Scientist: The target is a putative acyltransferase, possibly just one domain of it, and the binder is an 88-residue minibinder.

Target sequence: MSKEIYIRQYLQEDFERLCQIHDPARQEELDLANLSEAFIPLSIAADREGLFDYQILVAEMERFVVGFVAFTDDELAWLYVDREYSRYGIGTALVNVVLKLIDTNDRLEAKKSRESDSFWL

Starting binder: MKLSPEEIAERRKRLLERVESLVKSWSPKAFEKVKPVLKILVDFLYSPGANYLSLKYQFRKYRGALLLYLSDEQVDAIEELFYEAMDQ

Modelled complex:
């Protein structure tokens, strides 16, 4: 039985869950690349790399946060999915929403020129 | 644009050979460390989801780790090969 993926804006209370998603997935990612020594947990990386300077979306399944993306109009900075939810297409869903938001903002910027930062997300 | 499976396999092989040869020419020691990342990146480029945004993200993910063994200029040169390959 397939469940819907719901994508919404990041909320401050999500941060602990983002760490739970990121850290195991990042560790596995680096282990497979033979770069295990490069691992830094999100609680440290967020401050060093300015996570909260990015636009952040989270993905939910059954009201449980299972993935997130941090991005700008020309960059993805973080894209992580809970390893227990890797087979549902969550990463693709997040990227597709990012691409639609970037395209929509470009058209709105051309039309209205700098009306709202909140629309960007 | 749609490439045949045979074209994809040939392009994958060519890019992997180019990038491995380049890194090995700089440092055989660095090559042994980063070889798995080079394959991961090449495989990503020829996956269905690849585009400029996602490729740039792949390089962002591995840049800090690659810099343990390679210079900024060397990582930039590798990334440029991937953008050239994507444009073909």
């Amino acid at each position: 039985m397939s469940k819907e993926i719901y994508i919404r804006q990041y909320l401050q209370e999500d941060f602990e869950r983002l760490c739970q998603i990121h850290d195991p997935a990042r560790q596995e990612e680096l282990d497979l690349a033979n770069l295990s020594e490069a691992f830094i947990p999100l609680s440290i990386a967020a401050d060093r790399e300015g996570l909260f300077d990015y636009q952040i979306l989270v993905a939910e399944m059954e009201r449980f946060v299972v993935g997130f993306v941090a991005f700008t109009d020309d960059e993805l900075a973080w894209l992580y999915v809970d390893r227990e939810y890797s087979r549902y297409g969550i990463g693709t869903a997040l990227v597709n929403v990012v691409l639609k938001l970037i395209d929509t903002n470009d058209r709105l910027e051309a039309k209205k020129s700098r009306e709202s930062d909140s629309f960007w997300l | 644009m749609k490439l045949s499976p045979e074209e994809i396999a040939e392009r994958r092989k060519r890019l992997l050979e180019r990038v491995e040869s380049l890194v090995k020419s700089w440092s055989p020691k660095a090559f042994e460390k980063v070889k798995p990342v080079l394959k991961i990146l090449v495989d990503f480029l020829y996956s269905p989801g690849a585009n400029y945004l996602s490729l740039k993200y792949q390089f962002r993910k591995y840049r800090g780790a690659l810099l343990l063994y390679l210079s900024d200029e060397q990582v930039d040169a590798i990334e440029e090969l991937f953008y050239e390959a994507m444009d073909q």

What is the site like?

Colleague: It combines nonpolar and charged patches. Binder helix 3 lies against the target strand from E75 to L79 and reaches target R26 and E29, while helices 2 and 3 together cover target A33 and L35. All structures and outcomes here are computed, so experiments might show something different.

Scientist: Each candidate is built on the best design so far and compared with it. What comes of S47A+L53F, in a loop and helix 3 of the starting binder?

Colleague: This candidate outperforms the start in silico, and both substitutions are carried forward. Binder L53 rests against target E75 and L76, and the larger phenylalanine also reaches D74, L99 and I102. Elsewhere, binder F44 and S54 meet target F119, and binder K33 forms a salt bridge with target E37. Position 47 has no lasting contact either way, so better nonpolar packing by the ring is a plausible cause, though the pair isn't separated.

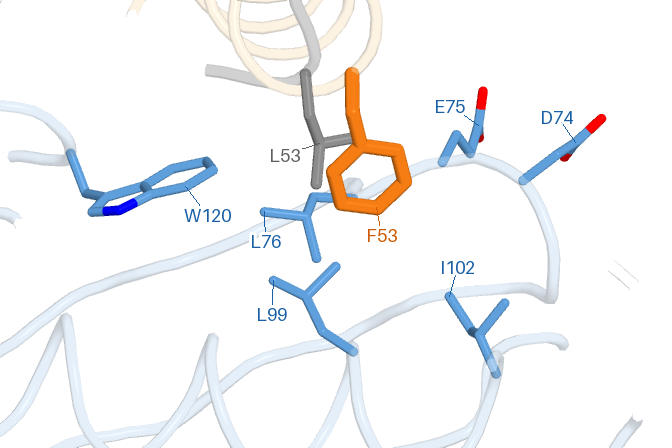
Binder L53F is shown with target D74, E75, L76, L99, I102 and W120, with the old side chain gray, the new one orange and target residues blue. In every panel, a dashed line is a polar contact in that particular model; the text goes by what most predictions agree on, which may be fewer bonds.

Scientist: What about Y57H, one turn along helix 3?

Colleague: It is expected to be a weaker binder, so Y57 stays. Tyrosine lies against target L76, W78 and L79 and hydrogen-bonds to the L79 backbone. Histidine bonds to the target L76 backbone instead and touches L76 and W120, while binder K56 and R60 lose contacts with the strand. The shorter, more polar ring probably cannot span the same surface.

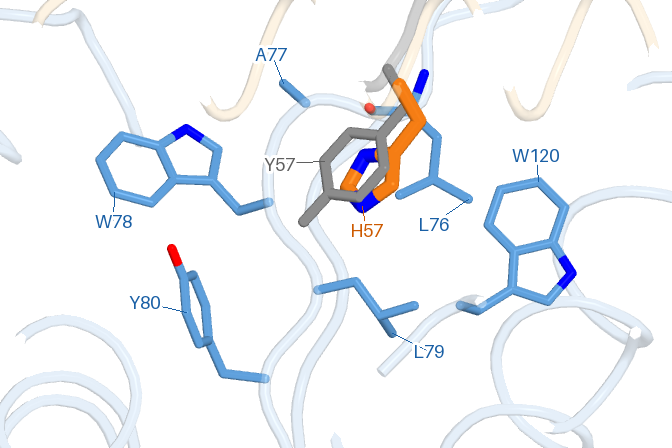
Binder Y57H is shown beside target L76 through Y80 and W120.

Scientist: How does G64D, also in helix 3, fare?

Colleague: By the model it is more likely to bind, and D64 is kept. Glycine makes no steady contact, whereas aspartate forms a salt bridge with target R26. That attraction may outweigh both the nearby negative charge of target E49 and the loss of binder K33's bridge to target E37.

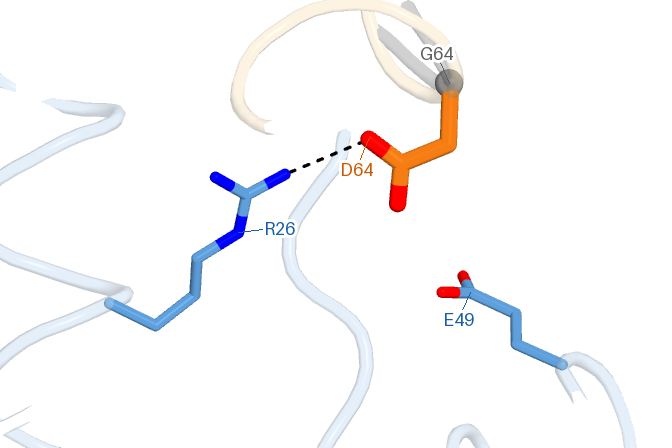
Binder G64D appears with target R26 and E49.

Scientist: And V37A, in helix 2?

Colleague: The result is expected to be a stronger binder and becomes the best design so far. Valine sits against target L35, while alanine only grazes A33 and L35. Binder K33 regains its bridge to target E37 and adds packing and a backbone hydrogen bond with target N34, though binder R60 loses a bridge to target E49. Perhaps the smaller side chain lets helix 2 settle more comfortably.

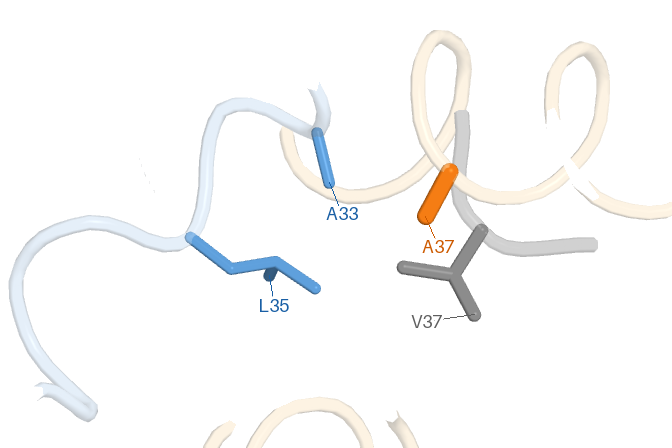
Binder V37A is drawn with target A33 and L35.

Scientist: Farther along helix 2, what does F44L do?

Colleague: It performs about the same in silico, so F44 remains. Leucine gives up the ring's contact with target F119, which suggests that this aromatic pairing contributes little.

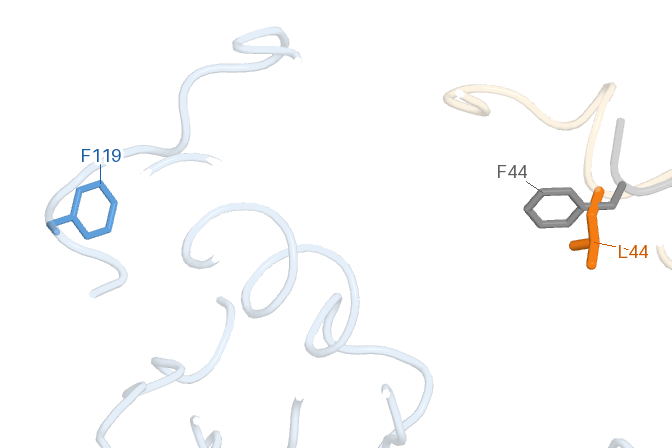
Binder F44L is shown with target F119.

Scientist: What happens with Y52T+Y62P, both in helix 3?

Colleague: That candidate is far less likely to bind, by the model, and is dropped. Beforehand, binder Y62 touches target A33, and binder Y52 has no stable contact. Afterward the binder cannot be placed reliably, so there are no new contacts to read. Proline lacks the backbone NH that a helix uses for hydrogen bonding and may distort helix 3, but Y52T could contribute too.

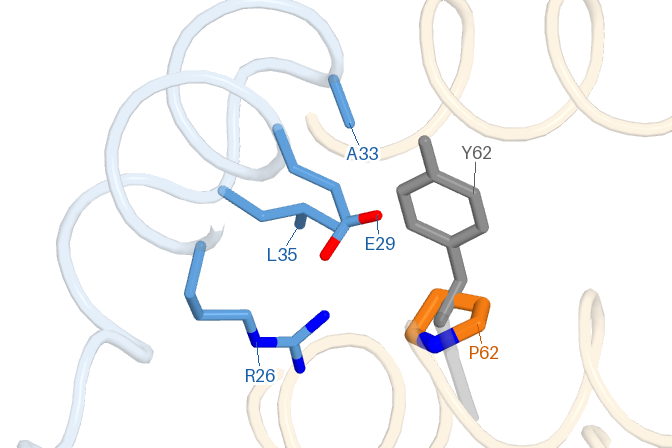
Binder Y62P appears with target R26, E29, A33 and L35.

Scientist: How about K56F, in the same helix?

Colleague: It underperforms in silico, and K56 stays. Lysine only brushes target D74 and E75, whereas phenylalanine packs against E75. Despite the added contact, a nonpolar ring probably suits this acidic patch less than a positive charge does.

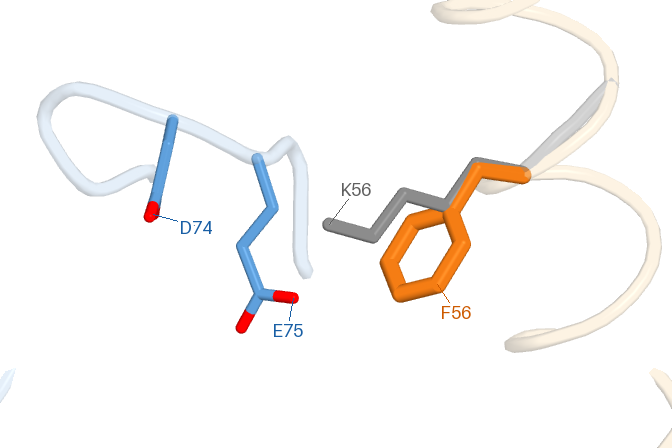
Binder K56F is drawn beside target D74 and E75.

Scientist: And F44M+K56R, across helices 2 and 3?

Colleague: The model finds it about as likely to bind, and neither substitution is kept. Arginine forms a salt bridge with target E75 and a hydrogen bond to the target D74 backbone, while methionine loses the contact with target F119. The effects might cancel, or both might be small, as the F44L result suggests.

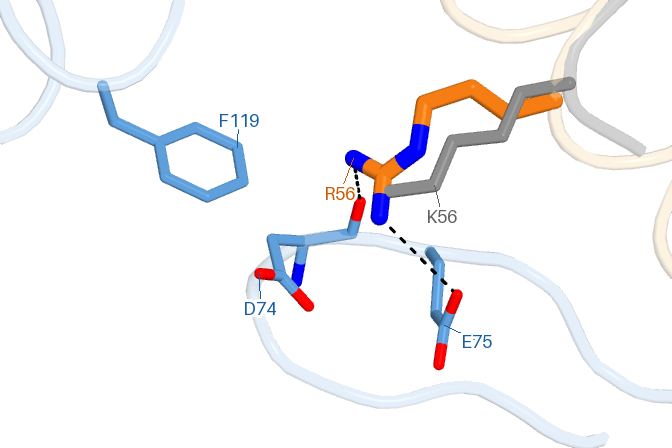
Binder K56R is shown with target D74, E75 and F119.

Scientist: What does E32H do in helix 2?

Colleague: Predicted binding is essentially unchanged, so E32 remains. Either side chain merely skims target N34, which probably leaves little to gain or lose.

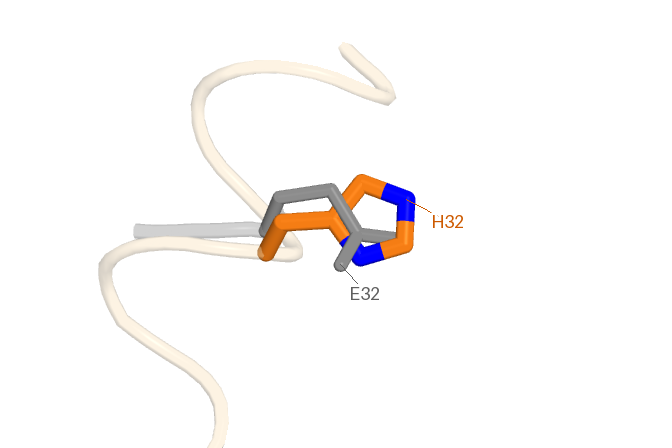
Binder E32H is shown with no target residue close enough to draw.

Scientist: Back in helix 3, how does A65K fare?

Colleague: A much weaker binder is expected, and A65 is retained. Alanine fits against target L35, but with lysine no dependable arrangement of the complex emerges. A long, charged side chain is presumably hard to accommodate where a methyl group meets a nonpolar surface.

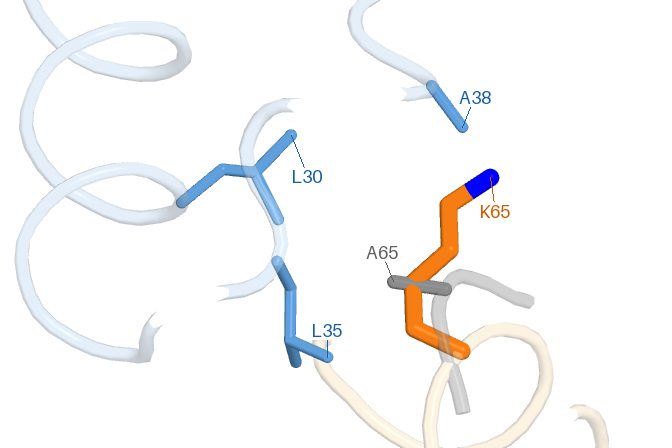
Binder A65K appears with target L30, L35 and A38.

Scientist: What about P36T+D87A, in helices 2 and 4?

Colleague: The pair outperforms the best design so far in silico, and both are carried forward. Proline touches target A33 and N34, threonine keeps only A33, and position 87 has no steady contact either way. Binder Y69 gains packing against target E37, while binder K33 loses its contacts with target N34 and E37. These contacts don't clearly explain the gain. Removing proline might relax helix 2, but neither substitution can be credited alone.

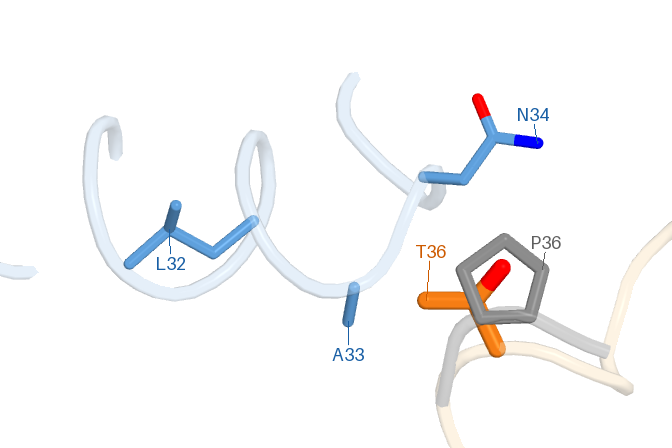
Binder P36T is drawn with target L32, A33 and N34.

Scientist: What is the outcome for F44D, in helix 2?

Colleague: By the model it is less likely to bind, so F44 stays. The contact with target F119 disappears, as does binder S54's contact with target W120. Leucine and methionine also lose target F119 without an evident penalty, so the likelier problem is a charge at a position that prefers a nonpolar side chain.

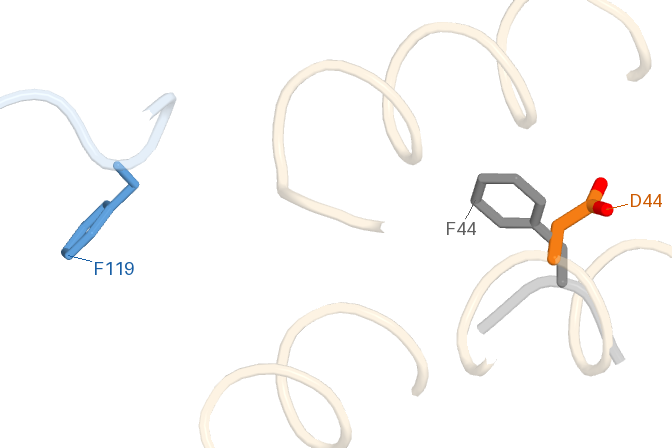
Binder F44D is shown with target F119.

Scientist: And E17A+E80K, in helices 1 and 4?

Colleague: It comes out about level in silico and is not adopted. Neither position engages the target before or after, and making the binder more positive at these spots brings no apparent benefit.

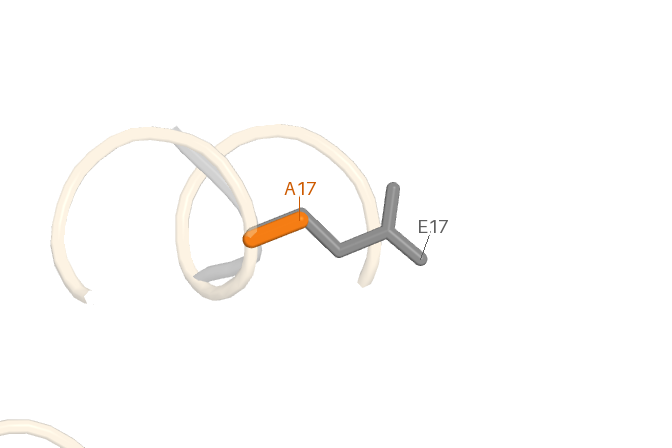
Binder E17A appears with no target residue near enough to include.

Scientist: How does R12K, in helix 1, compare?

Colleague: It is expected to bind about as well, and R12 remains. The substitution preserves the positive charge, and neither side chain holds a contact with the target.

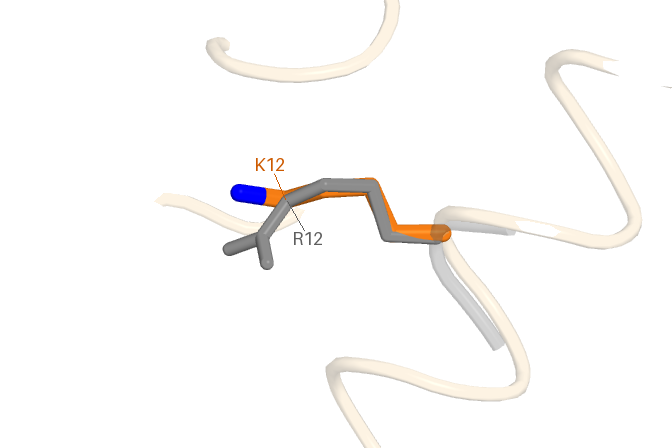
Binder R12K is shown with no target residue in drawing range.

Scientist: What if it comes with a helix 3 substitution, as R12K+F59L?

Colleague: Again the model sees no real difference, and neither is kept. Both positions lack steady target contacts before and after. Elsewhere, binder Y57 gains target A77, binder F44 and S54 lose target F119, and S54 also loses target W120. Those contacts seem dispensable here.

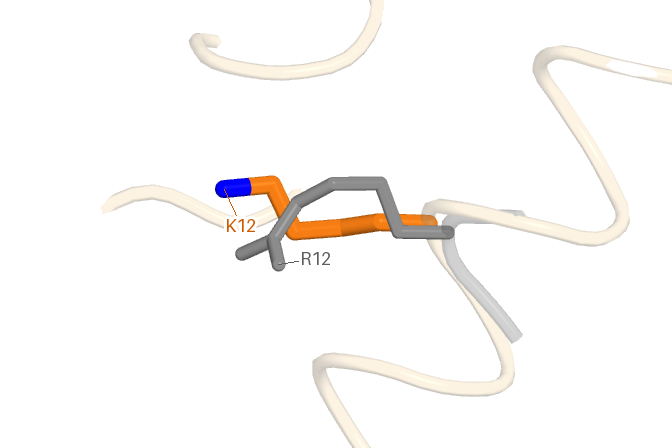
Binder R12K, from R12K+F59L, is shown with no target residue close enough to draw.

Scientist: What does Q58N do in helix 3?

Colleague: This candidate underperforms in silico, so Q58 stays. Glutamine lightly touches target F119 and W120, and the shorter asparagine no longer does. The shifts elsewhere match those of R12K+F59L, which carry no penalty, so they don't explain the result. Glutamine's reach may matter, or asparagine's poorer fit to a helix.

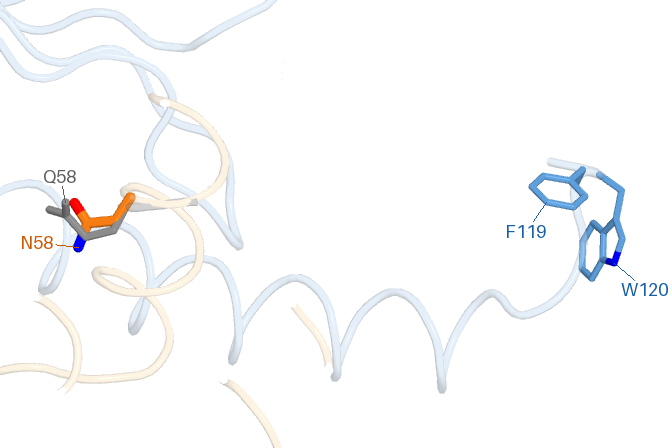
Binder Q58N is drawn with target F119 and W120.

Scientist: How about V23A, in helix 1?

Colleague: It is about equally likely to bind, by the model, and is set aside. Neither residue has a lasting target contact, and binder Y57's added packing against target A77 makes no evident difference.

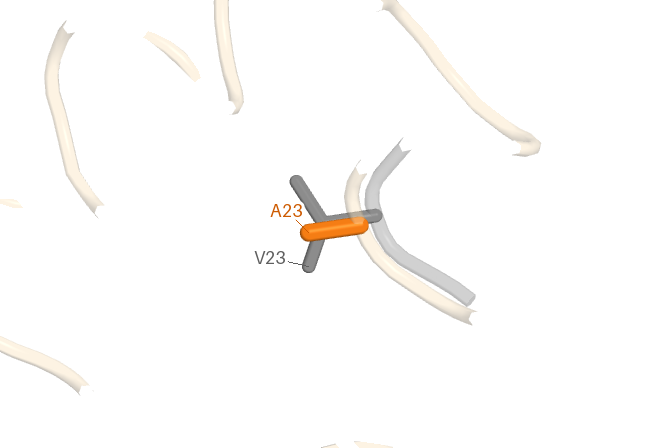
Binder V23A appears with no target residue in drawing range.

Scientist: And A9E+L81T, in helices 1 and 4?

Colleague: Expected binding stays much the same, so the best design so far stands. Both positions become more polar, but neither engages the target in either form.

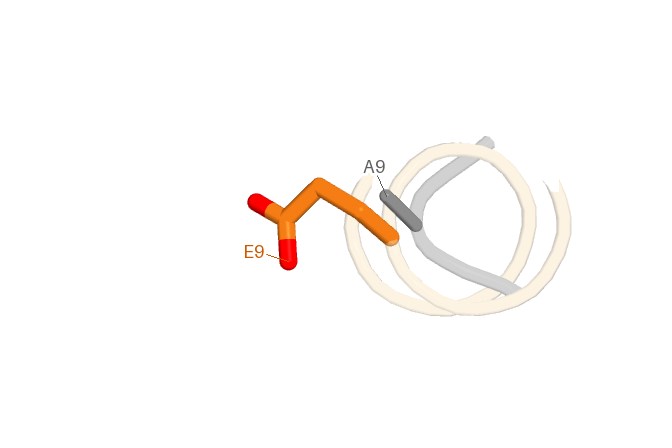
Binder A9E is shown with no target residue near enough to include.

Scientist: What happens with K61E, in helix 3?

Colleague: It underperforms by a wide margin in silico, and K61 is retained. Lysine lies against target E29 and forms a salt bridge with it. Glutamate keeps the backbone hydrogen bond with target R26, adding a bridge to R26 and a hydrogen bond to target Y80, but puts a negative charge beside E29. Binder F44, S54 and K56 also lose packing, while Y57 gains some. Turning attraction into repulsion at target E29 probably outweighs the new bonds.

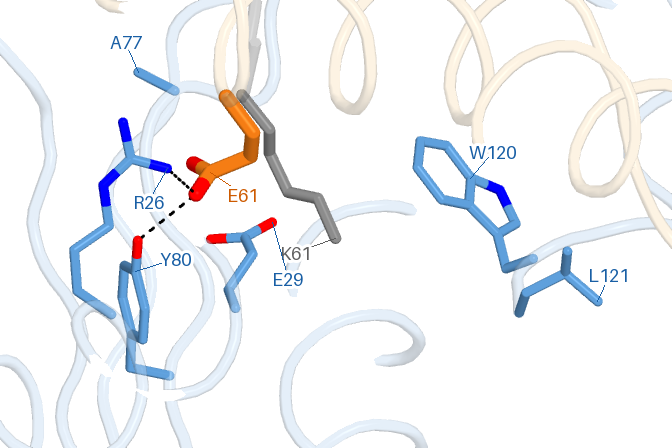
Binder K61E appears with target R26, E29, A77, Y80, W120 and L121.

Scientist: Which design is best overall?

Colleague: The one carrying P36T+V37A+S47A+L53F+G64D+D87A. It is expected to be a far stronger binder than the start, and its interface is predicted with confidence.

Final binder: MKLSPEEIAERRKRLLERVESLVKSWSPKAFEKVKTALKILVDFLYAPGANYFSLKYQFRKYRDALLLYLSDEQVDAIEELFYEAMAQ

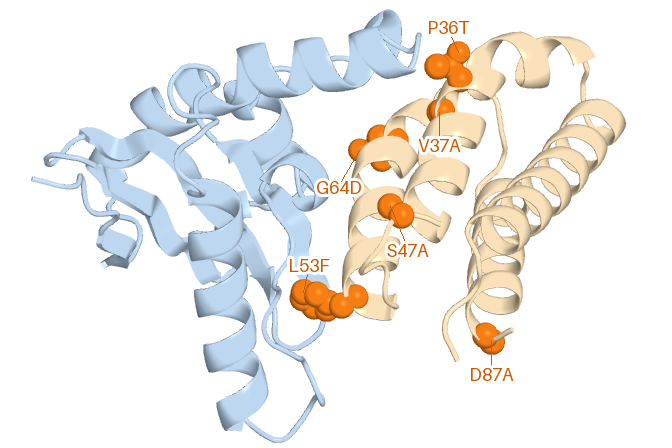
The whole final complex shows the target in pale blue and the binder in pale orange, with side chains that differ from the start as orange spheres.

Scientist: So what does this target want from a binder?

Colleague: The predictions favor an interface carried by binder helix 3, with aromatic side chains along the target strand. Binder F53 reaches the nonpolar patch of target L76, L99, I102 and W120, and binder Y57 combines packing with a hydrogen bond to the target L79 backbone. Binder R60 hydrogen-bonds to target Y54 and A77, and binder L68 and Y69 meet target E37, though no candidate varies those three.

They also favor matched charges: lysine at binder position 61 facing target E29, and lysine or arginine at 56 beside target E75. Aspartate is preferred to glycine at binder 64, although its bridge to target R26 does not persist in the final complex. Near target L35, small side chains are favored at binder 37 and 65, while binder T36, I40 and Y62 cover target A33. Binder position 44 does best when nonpolar, and 58 prefers glutamine to asparagine.

In the binder, the predictions argue against negative charge at 44 or 61, a long charged residue at 65, histidine at 57, phenylalanine at 56 and probably proline within helix 3. Substitutions confined to positions away from the interface change little, and an added contact does not by itself mean stronger predicted binding.